Substitutions in a minibinder against a Rubritalea family 25 glycosyltransferase

The binder covers an exposed strand edge, the helices on either side and a nearby loop of a family 25 glycosyltransferase (an LPS biosynthesis protein) from Rubritalea. One flank of the strand is largely hydrophobic, while the other is more polar and charged.

Target sequence: MLRYNLITTQGSSRLRAAFEQAERLGYLERLMITCYPRLAEQFPDRPQQATELGNVGCFAAHRRAIENLHELGHEYAVVLEDDCVFASQMDCDAVIEGAILELNAHDPEWRCLNLGGCRFDQWVPGFRFYQQQVGGYTSRVRNMTTTHAMVYHIGRCQDLFQLWVPSYEEVLEAPDDFHLAGLGQDLWLSRQAGFYALNTPIAFQTGNDTTIGNLHQNIDQAITLTHQSFQLS

Starting 85-residue minibinder: MKKVLEKAKRADISYNRDEDGDAEFEISLEYSNSVLKFVVEYDAETGTITIYFDEDSSLDFSENMDEVFEIFEEVIDEVSEFFSR

Backbone model:
């Protein structure tokens, strides 16, 4: 049985909507919440590093969510960020379980499945989107962004905890040509072995508008933009 | 924690903190006809707070979603303040 781990921050304006979604889609009783600190707010004297501190916090929360589910004996971790929106009539368990079965048959070492990511290849040479279809549910992909809805194989993701969580000091001392922001944790993760995505995204991100209340009014627009950014052939 | 306790007819809290600074609260809130049980964990290394339900909870989450949300939001705020000192 899948347990869903929701990543959020203290005082998040998106938490109630994420709770309402979990109830509507039937996973509220299986919801685990991981609340991470807002690192950029703890270091207000470093405004130039605010984005990277946020990225470090978010990636650390994904790591913590996986570790918590591992400690509870789960084999797979569904990890959602609080700006994740599923379609209103989505059977998330059925889609995810079908994809897991397909991946288990195809790649006994698969590690990550992205439920709604975006293609990244338009303006950074050498980072071309790669896709090879596995079957009806999934494709092997590389150079994908966003991690608002991920499925991890917990036992195979252990090395990810060791490889890419820069310390606070490493972020603050990074040279100007260090492309951490352009190689955020999402892009870095999508370049590792065993990374897959759904052929048809089911999860969408609503978190870039400064007016939070309007994001729900634009769910159809967010779905359209995600489908346009992620194209299977 | 005081606000969370005031909403229940009876509240039982078990608290433990180890030498690394990691902490765990096991919370049981008894209402007239139901019990909400959940665990709150604090990870000292990252400052993250984790909340999850104990399977022994008898509260109907669909009928009580607003109350469960308010409890979790208050718990996040109070635990964050407690460990931010």

Binder I49 and I51, on strand 4, form backbone hydrogen bonds with target C35 and I33. The binder's second helix lies across target R16, F19 and L28, and its third strand faces target R64 and E71. Below, residues belong to the binder unless marked as the target's. All structures and binding changes are computed predictions, not laboratory measurements. Each step is compared with the baseline, the best design so far.

With T46R, G47A, F61K and D66N, predicted binding gets worse. Loop residue R46 gains a salt bridge to target E67 but sits near the like charges of target R63 and R64, while A47 adds little. In helix 2, K61 gives up packing against target L28 and E29, and N66 loses the salt bridge to target R16. Any of these could contribute.

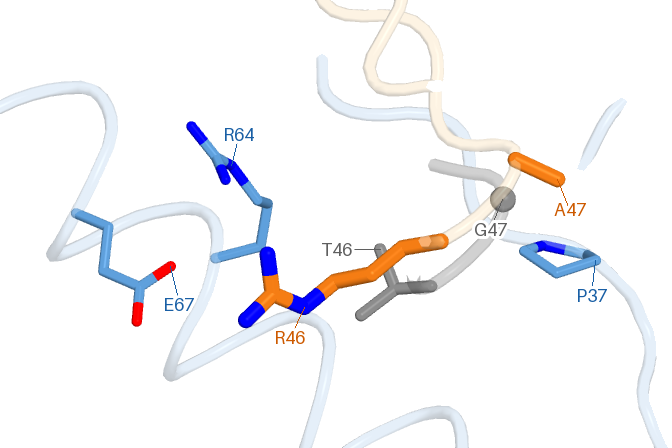
T46R and G47A near target P37, R64 and E67, with old side chains gray, new ones orange and target residues blue. These views use one predicted model apiece and draw its polar contacts as dashes; some don't hold up in repeat predictions, and the text doesn't count them.

The binder with E41Q, F61G, V68I and D77N is predicted to roughly match the baseline. G61 loses the ring's packing and N77 the hydrogen bond to target Q10, while I68 only grazes the target. Either those contacts are dispensable, or removing E41's negative charge beside target E71 compensates. The starting design stays.

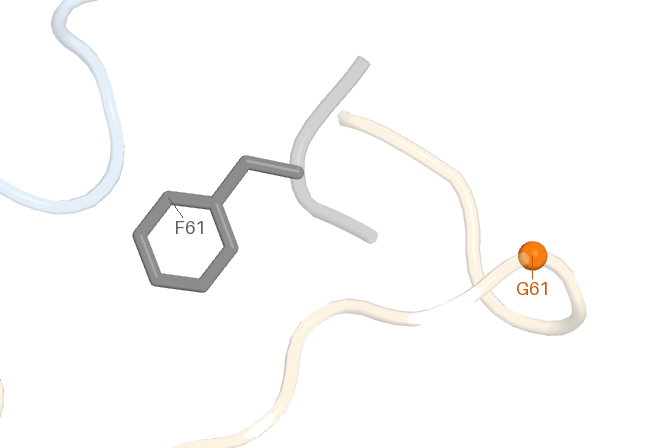
F61G, with the old binder laid onto the new pose and no target residue close enough to draw.

Together, F53W, F61Y and M65Y make the modelled binder stick less tightly. On strand 4, W53 shifts from target E29 to target L31. Y61 keeps its partners, but Y65 loses target L28, and the hydrogen bonds from S62 and S80 disappear. The added bulk may unsettle helix 2.

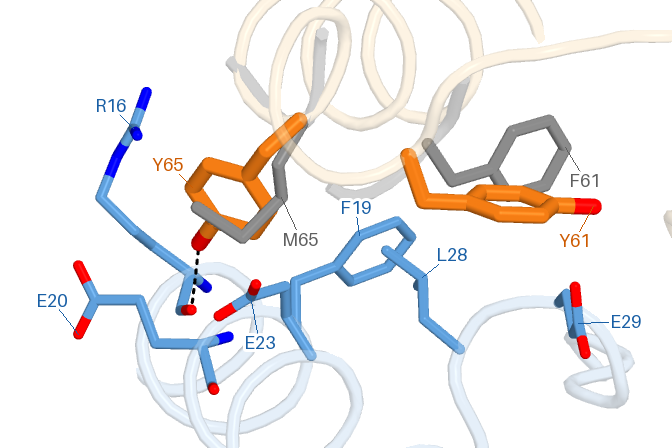
M65Y and F61Y with target F19, E20, E23, L28 and E29.

For D43G, Y52G and F69M, computed binding weakens. M69 retains the phenylalanine's contacts with target L15, R16 and F19. The glycines seem likelier causes, since they remove a salt bridge to target R64 and packing against target M32 and L72, and glycine tends to destabilize strands.

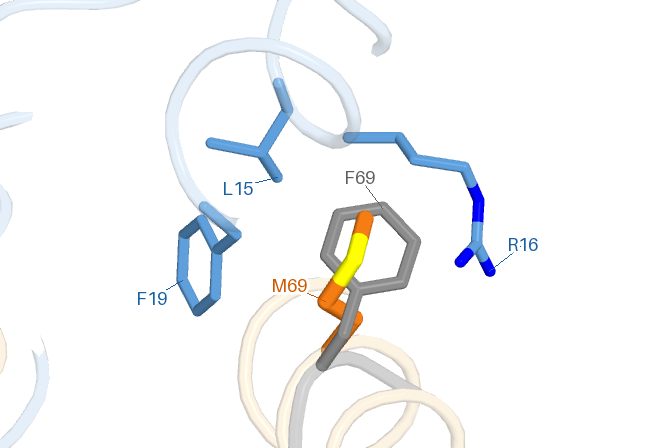
F69M with target L15, R16 and F19.

The binder carrying D43R, T50H and I76M is predicted to fall far short of the baseline. R43 replaces attraction to target R64 with a like charge, and M76 keeps target C35 but loses target Q10. H50 adds hydrogen bonds to target I33 and T34, yet T48 comes off target Y36, so the larger ring may disturb the paired strand.

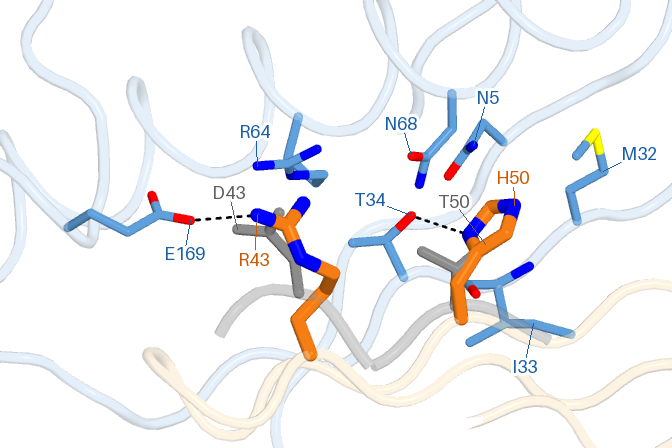
T50H and D43R with target M32, I33, T34, R64 and N68.

I51V, V68L and V75S make the binder stick more tightly in the prediction. V51 preserves the backbone bond to target I33, and valine suits a strand. In helix 2, L68 rests against target F19, which the shorter valine scarcely reached, while S75 has no lasting target contact. The added hydrophobic contact is a plausible cause, though it is not isolated. All three substitutions enter the baseline.

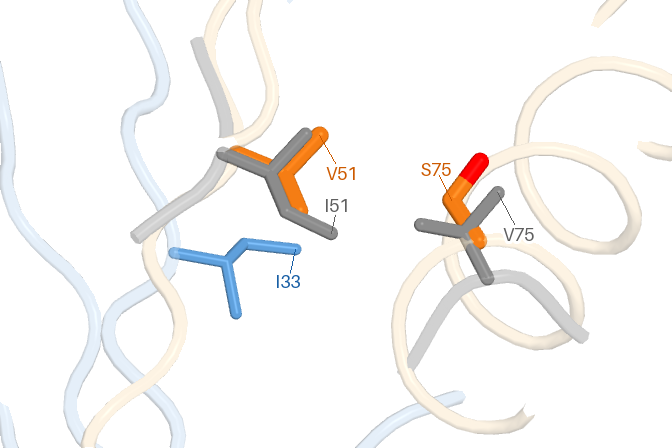
I51V and V75S with target I33.

When it comes to T50D, F53R and S80Y, predicted binding gets much worse. D50 gains a salt bridge to target R64 and a hydrogen bond to target T34, R53 still meets target E29, and Y80 reaches target C35. These contacts do not explain the drop, although placing two charges on strand 4 may carry a desolvation cost.

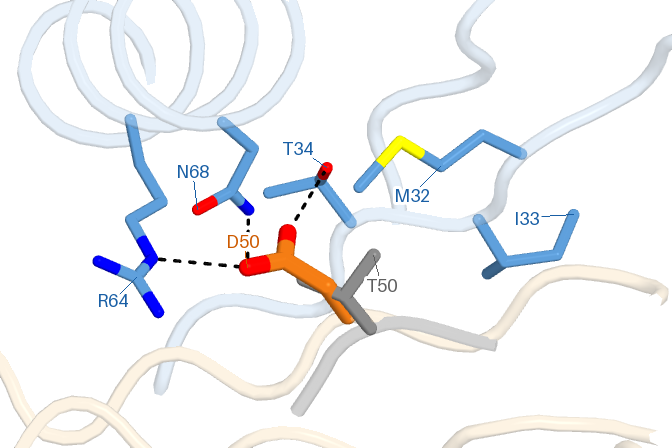
T50D with target M32, I33, T34, R64 and N68.

The binder with T46N, I49D and F61W is expected to underperform the baseline by a wide margin. No reliable bound arrangement emerges, so new contacts cannot be read. I49 had paired with target C35, and aspartate, a poor strand former, may undermine that pairing. A bulkier ring beside target L28 could also interfere.

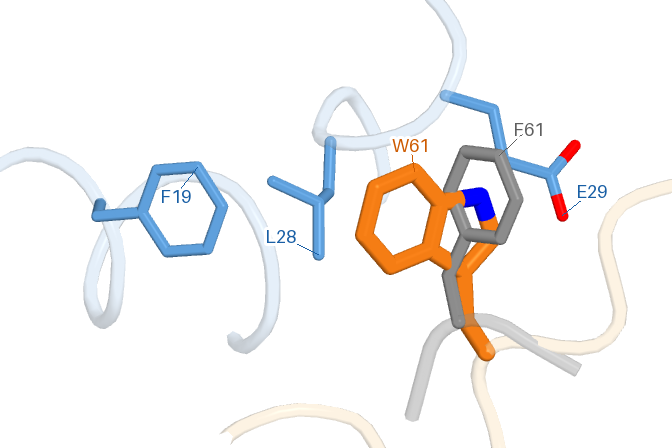
F61W with target F19, L28 and E29, the variant laid onto the earlier design's pose.

I49Q, T50N and F69Y leave the modelled binder sticking far less tightly. Its placement is again uncertain. The original residues paired with target C35, hydrogen-bonded to target N68 and covered target F19, respectively. Losing two β-branched side chains may weaken the strand that aligns the binder.

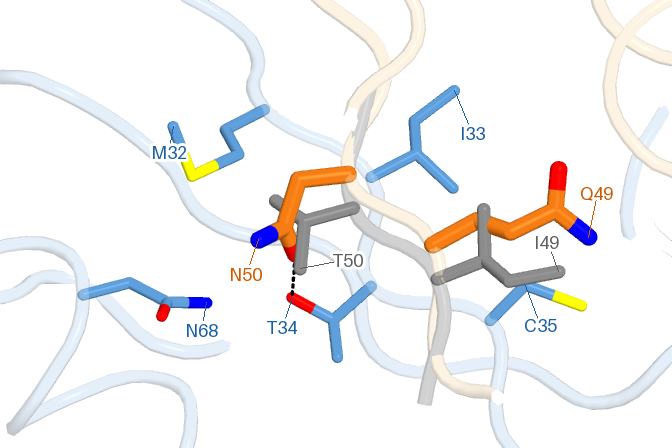
T50N and I49Q with target M32, I33, T34, C35 and N68.

With I49V, I76R and D77G, predicted binding declines. V49 keeps the backbone pairing and R76 still lies against target C35, but positions 77 and 80 both lose their hydrogen bonds to target Q10. A charge at a hydrophobic contact and a flexible glycine may loosen this end of helix 2.

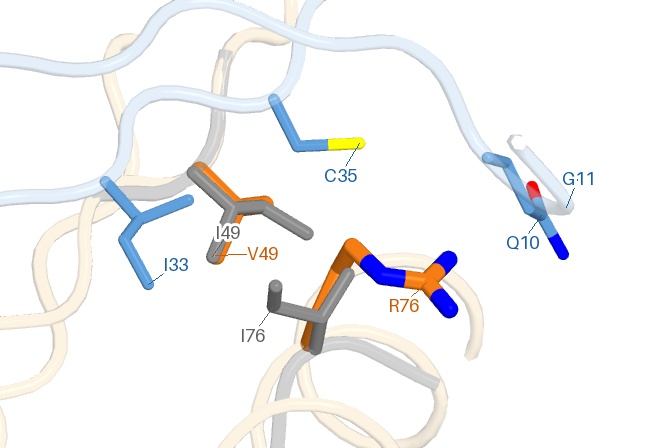
I49V and I76R with target Q10, G11, I33 and C35.

The binder with D43K, E55D and F72T is predicted to outbind the baseline. K43 trades the salt bridge with target R64 for one with target E71, while still lying against the arginine despite their like charges. A positive charge here is therefore unlikely to explain the D43R step alone. The smaller T72 retains target F19 and I33, L68 moves from target F19 to target L28, and loop residue D55 stays off the interface. The new bridge or a reseated helix may be responsible, and all three substitutions are kept.

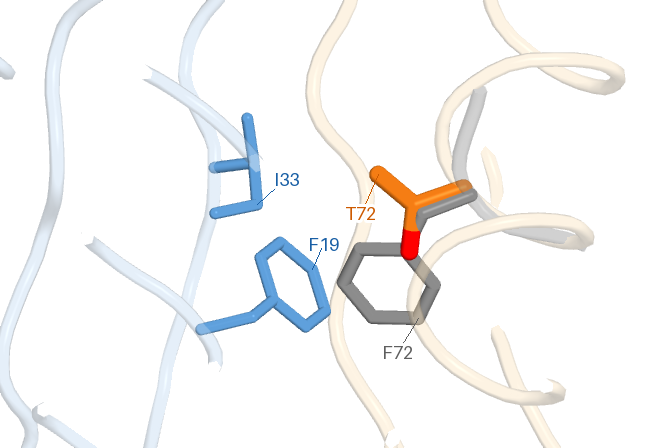
F72T with target F19 and I33.

T46D, G47K, M65I and I76F further tighten the predicted grip. D46 gives up the threonine's contact with target Y168 and, along with E45, forms a salt bridge to target R64, restoring acidic partners to that arginine. K47 only brushes the target. I65 keeps target F19 and E23 while releasing target E20 and L28, and F76 covers target I33 and C35 in place of target Q10 and C35. Charge pairing and hydrophobic cover may both help, and all four substitutions carry forward.

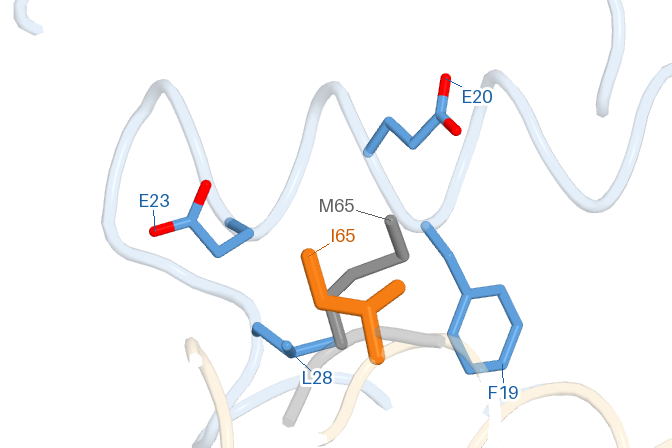
M65I with target F19, E20, E23 and L28.

For E6I, I65L and D66S, computed binding gets much worse. The complex has no dependable geometry. E6, in helix 1, had no steady target partner, so losing the salt bridge from D66 to target R16 is a reasonable suspect, though reshaping position 65 beside target F19 may also matter.

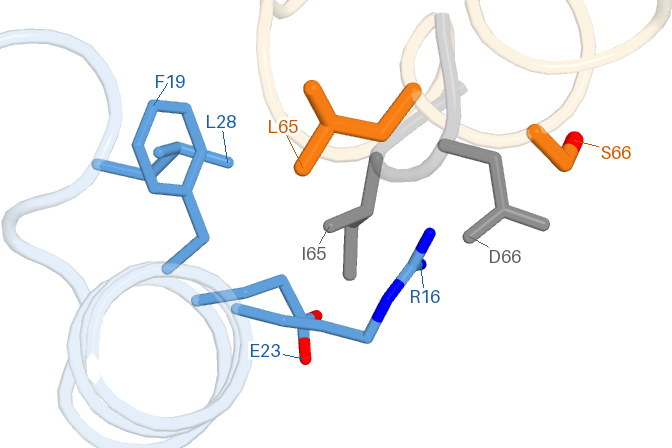
I65L and D66S with target R16, F19, E23 and L28, the variant laid onto the earlier design's pose.

The binder with D46Y, V51W and F69Y underperforms the baseline in the prediction. Y46 reaches a new patch including target V56, A60 and Y168, while W51 and Y69 keep their predecessors' contacts. However, the salt bridges from positions 43, 45 and 46 all vanish, suggesting that the new packing does not repay the lost charge pairing.

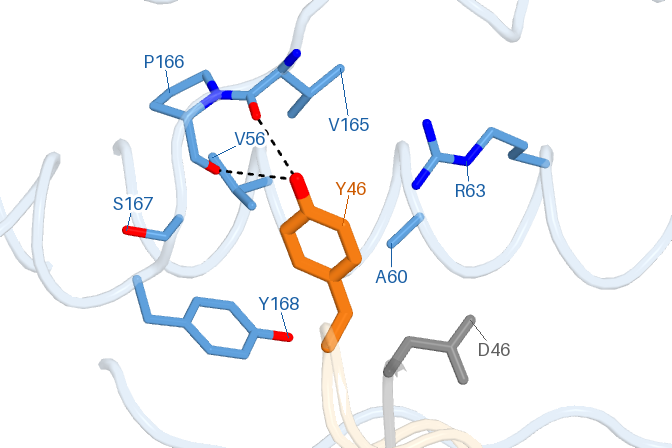
D46Y with target V56, A60, V165, P166 and Y168.

E45M, V51Q, F53Y and D66P greatly loosen the binder's predicted hold. It cannot be placed with confidence. The substitutions remove acidic partners of target R64 and R16, make strand 4 more polar and put a proline in helix 2, and their effects cannot be separated.

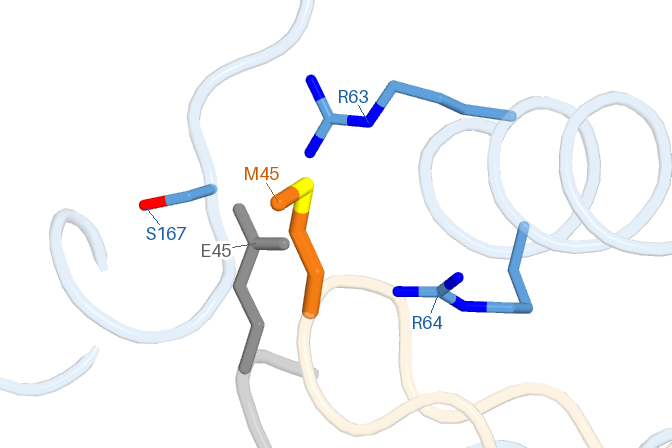
E45M with target R63, R64 and S167, the variant laid onto the earlier design's pose.

With D46A, I65N and D66Q, predicted binding falls sharply. No trustworthy arrangement is found. Neither A46 nor Q66 can form the former salt bridges to target R64 and R16, and polar N65 probably suits target F19 less well than isoleucine.

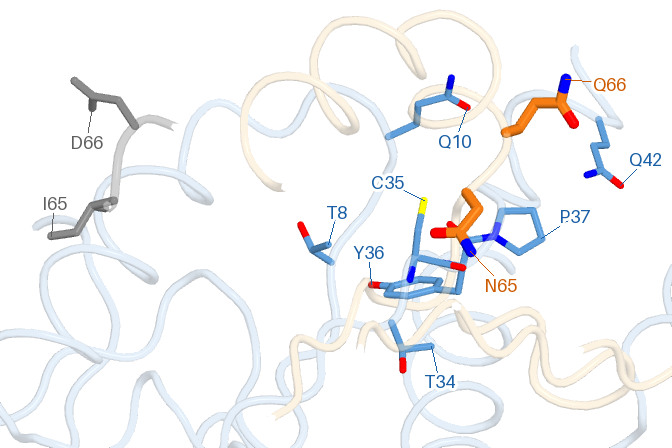
I65N and D66Q with target Q10, T34, C35 and Y36, the variant laid onto the earlier design's pose.

The best design combines D43K, T46D, G47K, I51V, E55D, M65I, V68L, F72T, V75S and I76F. It has a confidently modelled interface and is predicted to bind far better than the start.

Final sequence: MKKVLEKAKRADISYNRDEDGDAEFEISLEYSNSVLKFVVEYKAEDKTITVYFDDDSSLDFSENIDELFEITEESFDEVSEFFSR

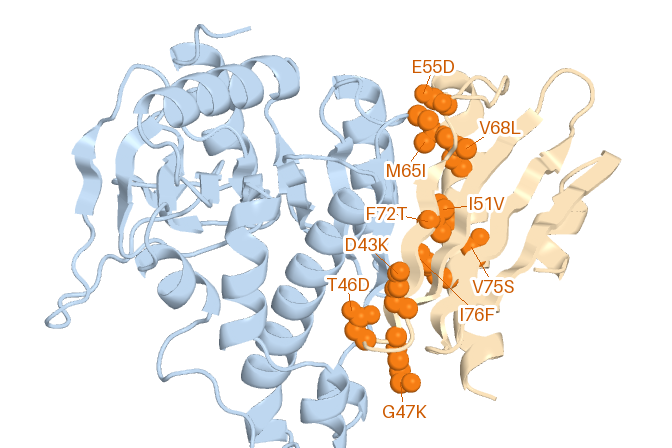
The final complex, with the target pale blue, the binder pale orange and side chains that differ from the start as orange spheres.

Because every step combines substitutions, preferences at single positions remain inferences. The predictions favor a β-branched central strand, with I49 and V51 pairing with target C35 and I33, and T50 hydrogen-bonding to target T34 and N68. Beside them, aromatic Y52 covers target M32 and L72. On the polar flank they favor acids at 45 and 46 for target R64 and lysine at 43 for target E71.

Along helix 2, they favor hydrophobic I65, L68, F69 and F76 over target F19, L28 and I33, with a small threonine sufficient at 72. D66 pairs with target R16, and every variant that replaces it fares worse, whereas F61 and D77 can be lost in at least one combination. The predictions disfavor polar replacements at 49 and 51, changes to T50, F53 or F69, and giving up salt bridges merely to gain more contacts.